# Substitutions in a minibinder against a DUF6291 protein

The target is a DUF6291 domain-containing protein from Holdemanella, possibly one domain of it: MVDNSKPKTQKIGMVVYFDWIDTLDSLSDKQSSDLMKHILKYGKSLYEGTEIAPPSDPFVKLAFQTMKGQLDRDYQKWLNKCEQNKRNIMKRYNKDESNFDPLNP

The starting design is a 63-residue minibinder: MSDEEVLYFLRKVKRFKRRAKDKNGDGVRVVIDQENGNTRLRVYIEDDDEVEVEEFEFAALDD

In silico complex, binder last:
Amino acid sequence: MVDNSKPKTQKIGMVVYFDWIDTLDSLSDKQSSDLMKHILKYGKSLYEGTEIAPPSDPFVKLAFQTMKGQLDRDYQKWLNKCEQNKRNIMKRYNKDESNFDPLNP
Amino acid sequence: MSDEEVLYFLRKVKRFKRRAKDKNGDGVRVVIDQENGNTRLRVYIEDDDEVEVEEFEFAALDD
Repeated sequence: MVDNSKPKTQKIGMVVYFDWIDTLDSLSDKQSSDLMKHILKYGKSLYEGTEIAPPSDPFVKLAFQTMKGQLDRDYQKWLNKCEQNKRNIMKRYNKDESNFDPLNP
Repeated sequence: MSDEEVLYFLRKVKRFKRRAKDKNGDGVRVVIDQENGNTRLRVYIEDDDEVEVEEFEFAALDD
């Protein structure tokens, strides 16, 4: 049986955006640490297909909302590229099977 | 990861932000690598094939 659900990986890549620095600097050291930990855990949870609780601190939770949107978009872009790669492989099979040659119609 | 490790990581990201003002890049690419039960963060500039890699070893994220 072939598992065609979400792609799985042992290496999870994400971008920590420079635009987030001003937000992190506006928080206390503890809140900034908690926020950054949550960013990493949420990014990990997306690629692993697990769910995690939202931050408990209201300021951390509020700050995370914009960052969550960026992480979600990046994950969706990654999924779309995975689907395009699968389609490109299938196009190669279909092209070879059709035996299309414009110089020898 | 301890609070101290996270704050150290954030200082590194600020350093990369300062450097990126003169180069390309919207952020640092962070890789979470779960080998041998350890979580590693690798930091490099996403938009540059000449990757500046700094490797940090932290405690597991969910400790």

The site has two parts. The target's helices present F18, I21, M36 and L40 among charged residues such as D22, D25, K37 and K44, and the binder's first helix lies against them. The target's strand, G13 to Y17, pairs with the binder's first strand through backbone hydrogen bonds.

Every structure and binding effect here, however plausible, is a prediction and not a measurement. Substitutions always refer to the binder, and each mutant is made from the running best and compared with it, beginning with the starting design.

## V28->A

With V28->A, the modelled interface deteriorates sharply. V28, in the binder's first strand, hydrogen-bonds through its backbone to target V16 and packs against target F18. The mutant has no reliable bound structure to inspect. Alanine keeps the same backbone groups, so the likely cost is the two missing methyls, or its weaker preference for strands. The starting design stays.

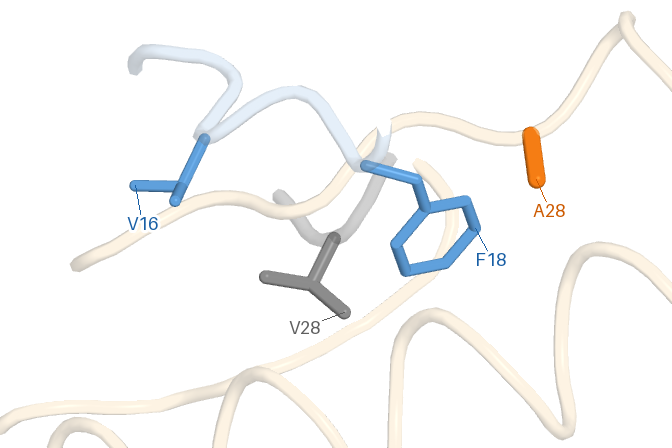
V28->A overlaid on the earlier pose beside target V16 and F18, with the old side chain gray, the new one orange and target residues blue. Dashes in these pictures mark polar contacts in a single prediction; the text follows the consensus of the predictions, so the two can differ.

## F9->W + V28->A

The modelled interface deteriorates severely under F9->W + V28->A. F9, in the binder's first helix, originally rests on target M36, but the mutant cannot be placed with confidence. Since V28->A does this much by itself, we learn little about tryptophan. Neither substitution is kept.

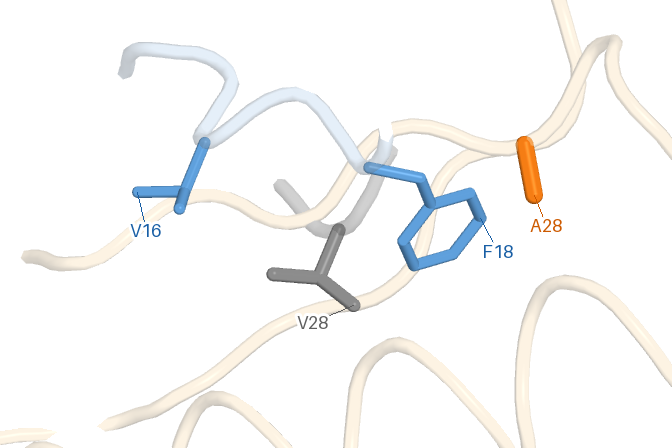
V28->A superimposed on the earlier pose, with target V16 and F18.

## K17->R + V31->D + Q34->E

Together, K17->R + V31->D + Q34->E improve the modelled interface. In the helix, arginine preserves lysine's packing on target F18 and I21 and its salt bridge to target D22. In the strand, D31 gives up valine's contact with target K11 and only grazes target I12 and G13. Position 34 trades a backbone hydrogen bond to target Q10 for packing and a salt bridge with target K44.

That new charge pair is a plausible source of the gain, though no substitution is tested alone. This mutant becomes the running best.

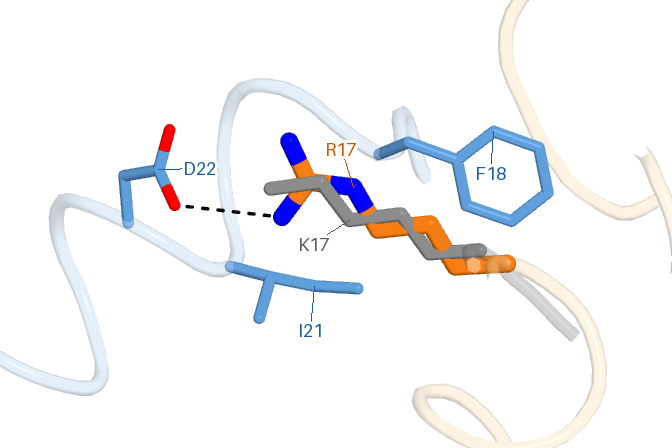
K17->R next to target F18, I21 and D22.

## R17->L + V30->L

R17->L + V30->L leaves the modelled interface about level. L17 loses the salt bridge to target D22 but keeps target F18 and I21 and adds target V16. In the strand, L30 retains its backbone bond to target M14 and now packs on that residue as well as target V16. These gains may offset the losses, which include binder V28's packing on target F18. The running best stands.

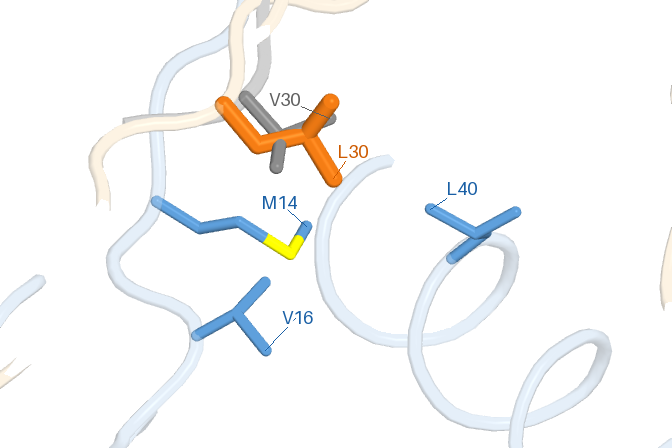
V30->L among target M14, V16 and L40.

## R29->F + E34->Y

For R29->F + E34->Y, the modelled interface deteriorates. F29 packs on target G13 and M14, which arginine only brushes. Y34 lies against target I12 and K44 but, being uncharged, cannot keep the salt bridge to K44. The lost pairing may outweigh the added packing, although either substitution could be responsible. Both are dropped.

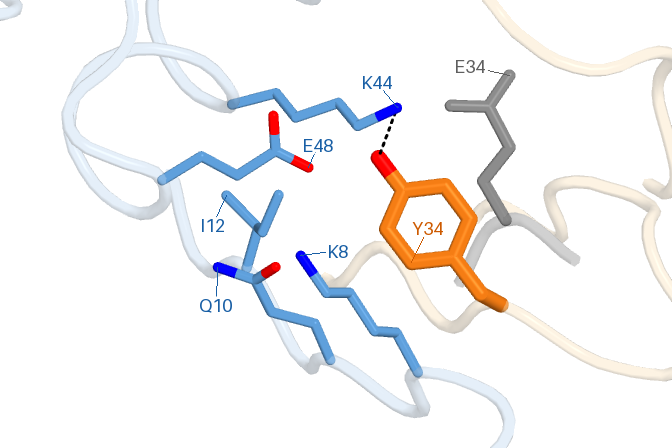
E34->Y with nearby target residues, including I12 and K44.

## F9->E + A20->L

A large deterioration of the modelled interface follows F9->E + A20->L. Beforehand, binder F9 contacts target M36, and binder A20, in the loop after the helix, contacts target F18. Afterwards there is no dependable pose. A carboxylate is a poor partner for methionine, and leucine might crowd the loop, but the two explanations cannot be separated. The pair is discarded.

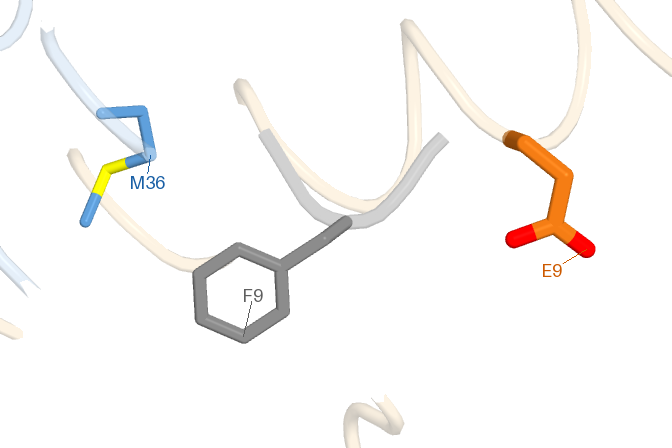
F9->E placed on the earlier pose, facing target M36.

## R29->H

R29->H makes little difference to the modelled interface. Arginine only skims target G13, M14 and V15, whereas histidine packs on V15. Elsewhere, binder D3 loses its salt bridge to target K37. This strand position apparently does not need arginine's length or charge, but the running best retains it.

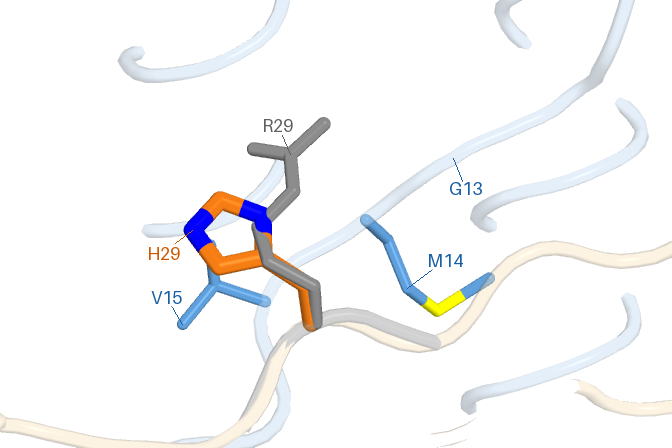
R29->H alongside target G13, M14 and V15.

## E34->D

After E34->D, the modelled interface is essentially unchanged. Aspartate is one methylene shorter, yet it still packs on target K44 and forms the salt bridge. Either acid seems able to meet this long, flexible lysine. E34 stays.

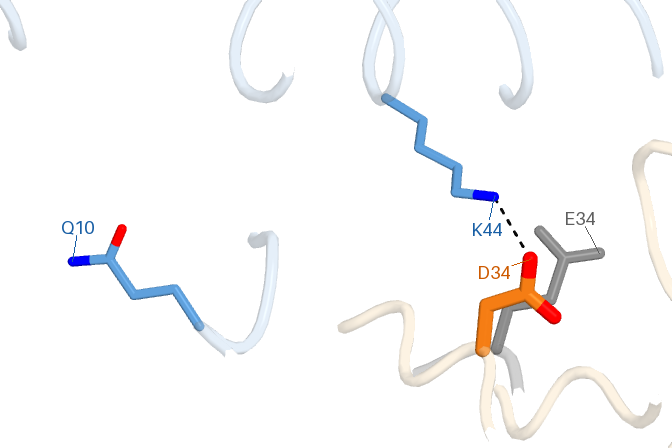
E34->D near target Q10 and K44.

## V6->I

The modelled interface holds steady with V6->I. This helix position packs on target S33 and M36, and isoleucine also reaches target K37, while binder D3 loses its salt bridge to that lysine. The extra bulk fits without a net benefit and is not carried forward.

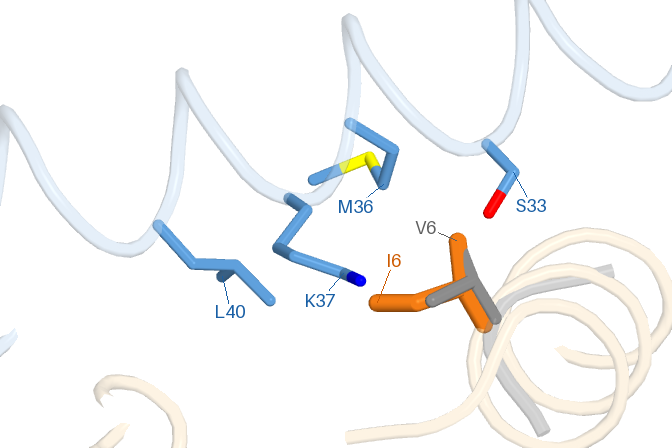
V6->I against target S33, M36, K37 and L40.

## L41->M + L61->A

When L41->M + L61->A is introduced, the modelled interface deteriorates. Position 41, in the binder's second strand, is barely in contact with target L40 either way. L61, in the binder's tail, packs on target L40 and K41, and alanine holds neither contact. Losing that hydrophobic cover is the likelier cause, though it is not isolated. The running best remains.

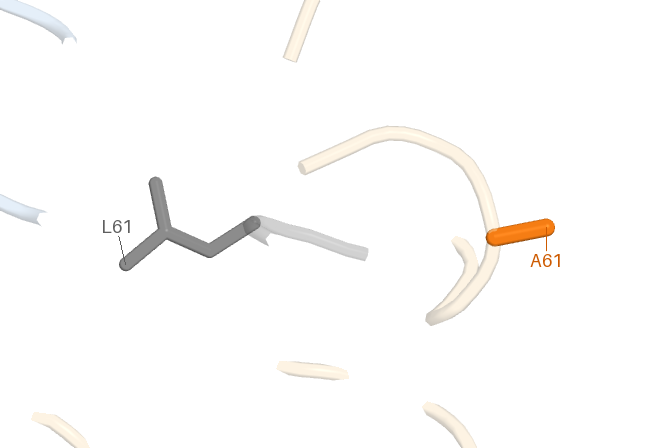
L61->A with the old binder laid onto the new pose, and no target residue close enough to draw.

## V28->A + I32->V + D33->P

V28->A + I32->V + D33->P makes the modelled interface deteriorate greatly. Here a pose is available: A28 keeps its backbone bond to target V16 but leaves target F18. I32 has a backbone bond to target I12 and packs on target M14 and L40, whereas V32 only grazes target M14 and K44. Binder D33's faint contact with target Q10 disappears with proline, which lacks the backbone NH used in strand pairing.

V28->A may be enough to explain the result, so the other substitutions' share is uncertain. None is kept.

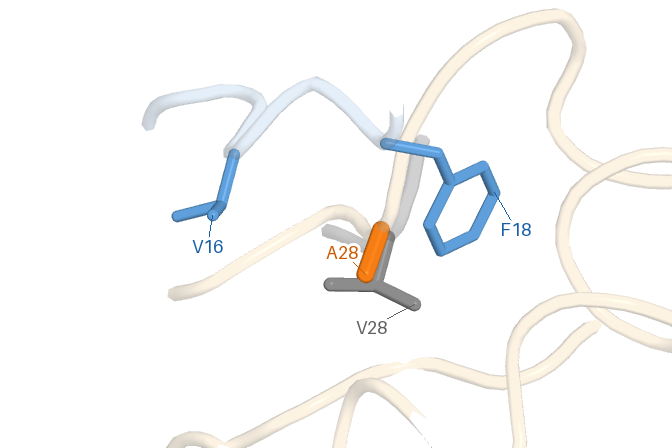
V28->A beside target V16 and F18.

## V6->A

With V6->A, the modelled interface improves. Alanine still packs on target S33 and M36, and its binder neighbours gain contacts: M1 with target K37, L7 with target S33 and F9 with target L40. A small residue may let the helix settle more snugly, and alanine favors helices more than the beta-branched valine and isoleucine do. This is the new running best.

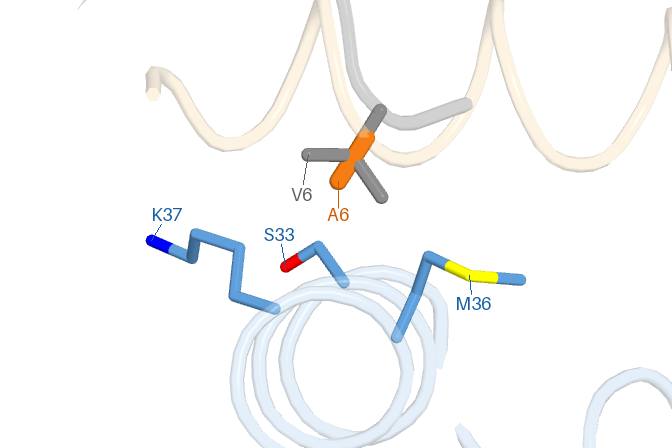
V6->A facing target S33, M36 and K37.

## D3->E

D3->E has no appreciable effect on the modelled interface. D3, early in the binder's helix, forms salt bridges to target K30 and K37 and a hydrogen bond to target S33, but sits near the like charge of target D34. E3 merely packs on target K30 and S33 and approaches target D29 instead. The contacts do not explain why losing those bonds costs so little. D3 is retained.

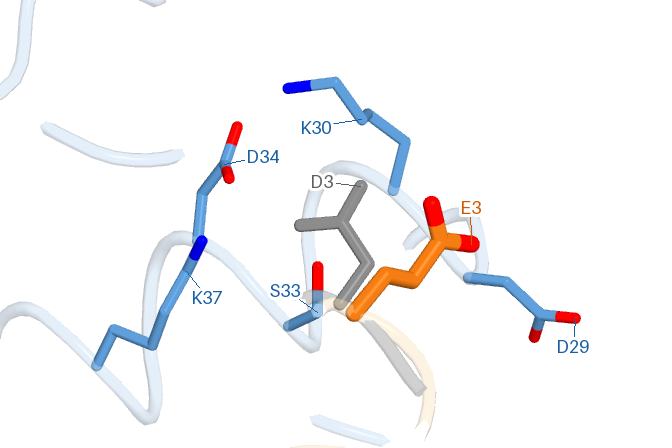
D3->E among target D29, K30, S33, D34 and K37.

## D31->L + I32->T + D63->Y

The modelled interface deteriorates with D31->L + I32->T + D63->Y. In the running best, D31 hydrogen-bonds to the backbone of target G13, which leucine's side chain cannot do. I32 packs on target M14, L40 and K44, while the smaller, polar threonine just brushes K44. Terminal position 63 has no lasting contact in either form. The two strand substitutions are thus the main suspects, and the mutant is set aside.

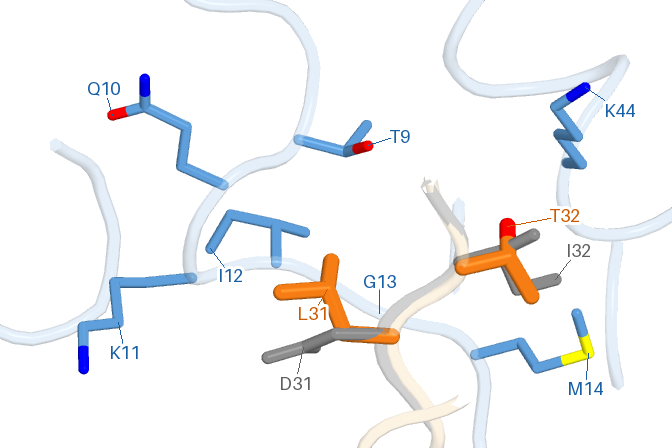
I32->T and D31->L with the target stretch from T9 to M14 and target K44.

## G27->A

G27->A causes the modelled interface to deteriorate. Glycine, early in the binder's first strand, lies in faint contact with target V15 through F18. The added methyl packs on target Y17, but binder D26 loses that same partner, binder V13 loses target V16, and binder L10 loses target M36. Glycine may permit a close approach or a backbone shape that alanine disturbs. G27 stays.

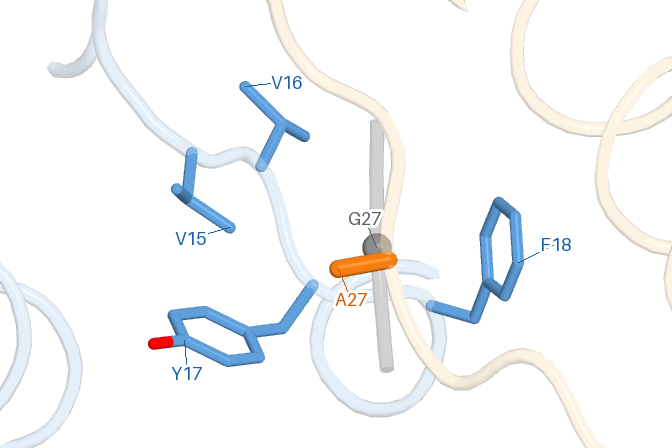
G27->A next to target V15, V16, Y17 and F18.

## D26->P + D63->N

Under D26->P + D63->N, the modelled interface improves. P26, in the loop before the binder's first strand, keeps aspartate's packing on target Y17 and its backbone bond to target F18. Position 63 still makes no stable contact, and binder A20 leaves target F18, so the contacts do not account for the gain. Proline may stiffen the loop and suit the tyrosine ring, but the pair also removes two negative charges. Both substitutions enter the running best.

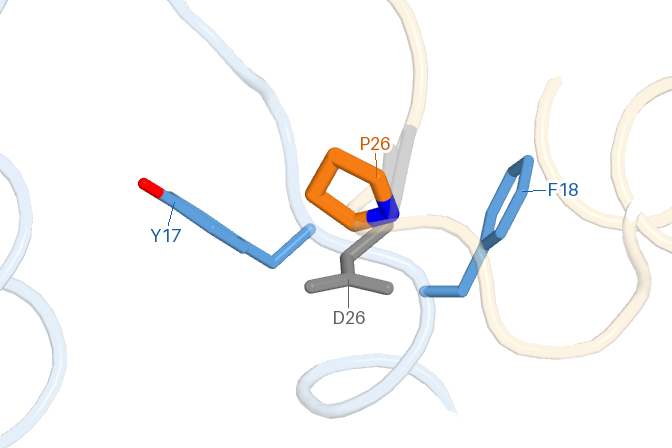
D26->P with target Y17 and F18.

## R17->M + P26->Y

R17->M + P26->Y brings a deterioration of the modelled interface. R17 now packs on target F18 and I21, and methionine keeps only F18. Y26 preserves the backbone bond to target F18 but moves its packing from target Y17 to V15. Binder V13 also loses target V16 and F18. Looser packing around F18 may be the cause, with either substitution contributing. The running best is unchanged.

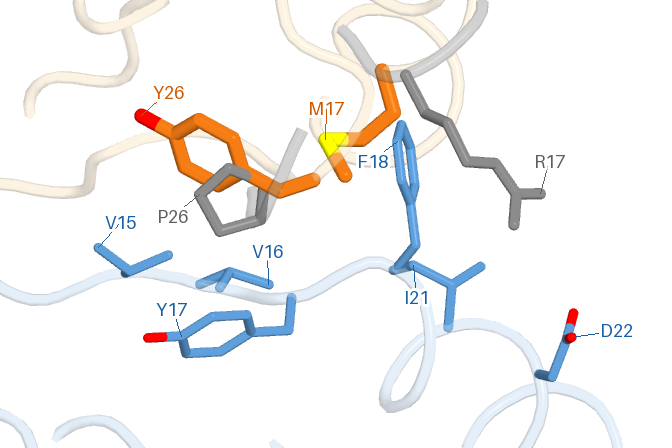
P26->Y and R17->M near target V15 to F18, I21 and D22.

## D3->E + V28->A + E57->V

With D3->E + V28->A + E57->V, the modelled interface deteriorates drastically. No trustworthy pose remains in which to follow D3's salt bridges or V28's contacts with target V16 and F18. E57, in the binder's third strand, has no steady target contact to lose. D3->E alone is neutral and V28->A alone is very costly, so the latter is the probable cause. The mutant is not adopted.

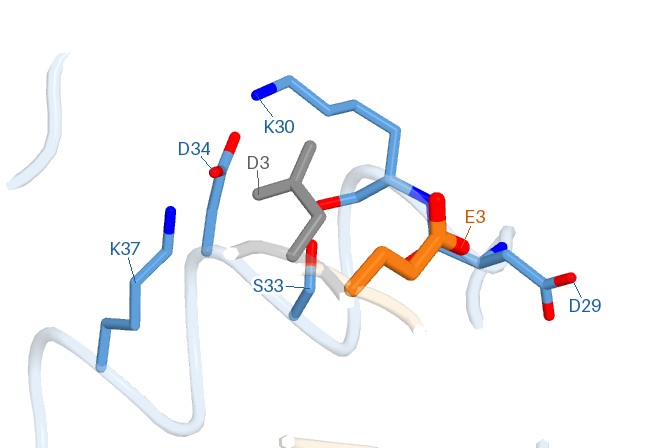
D3->E overlaid on the earlier pose, with target D29, K30, S33, D34 and K37.

## The resulting design

The best design overall carries V6->A + K17->R + D26->P + V31->D + Q34->E + D63->N. Its modelled interface is confidently predicted and greatly improved over the start.

Its sequence is: MSDEEALYFLRKVKRFRRRAKDKNGPGVRVDIDEENGNTRLRVYIEDDDEVEVEEFEFAALDN

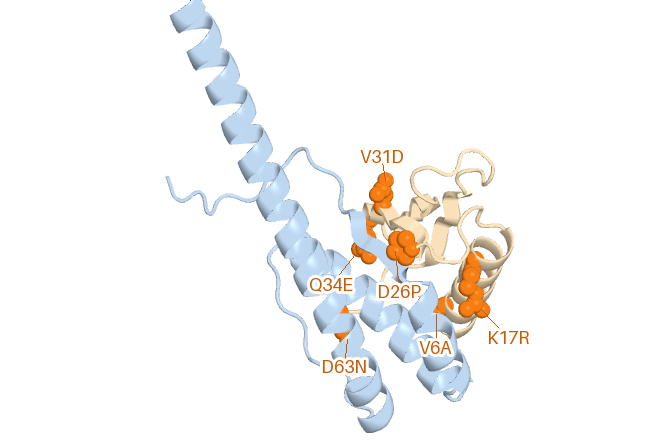
The whole final complex, with the target pale blue, the binder pale orange and side chains that differ from the start as orange spheres.

## What this target wants from a binder

The predictions favor a binder strand paired with the target's strand and backed by hydrophobic side chains. Binder P26, V28 and V30 make backbone bonds to target F18, V16 and M14, respectively. The clearest preferences are valine at 28 and glycine at 27, since alanine alone at either is predicted to weaken binding. Grouped substitutions also suggest keeping I32 against target M14 and L40, and L61 against target L40 and K41.

Along the helix, the models favor a small alanine at 6, with binder F9 and L10 covering target M36. Binder V13, F16 and the long side chain of R17 gather around target F18.

Charges appear more negotiable. An acid at binder position 34 suits target K44, and either length serves. However, that salt bridge and the one from binder R17 to target D22 are absent from the final model, which keeps those from binder D3 to target K30 and K37 and from binder K14 to target D25.

Above all, the predictions argue against shrinking V28 or enlarging G27. Less certainly, they disfavor trimming I32 or L61, putting a charge at 9, and placing tyrosine at 26 or 34.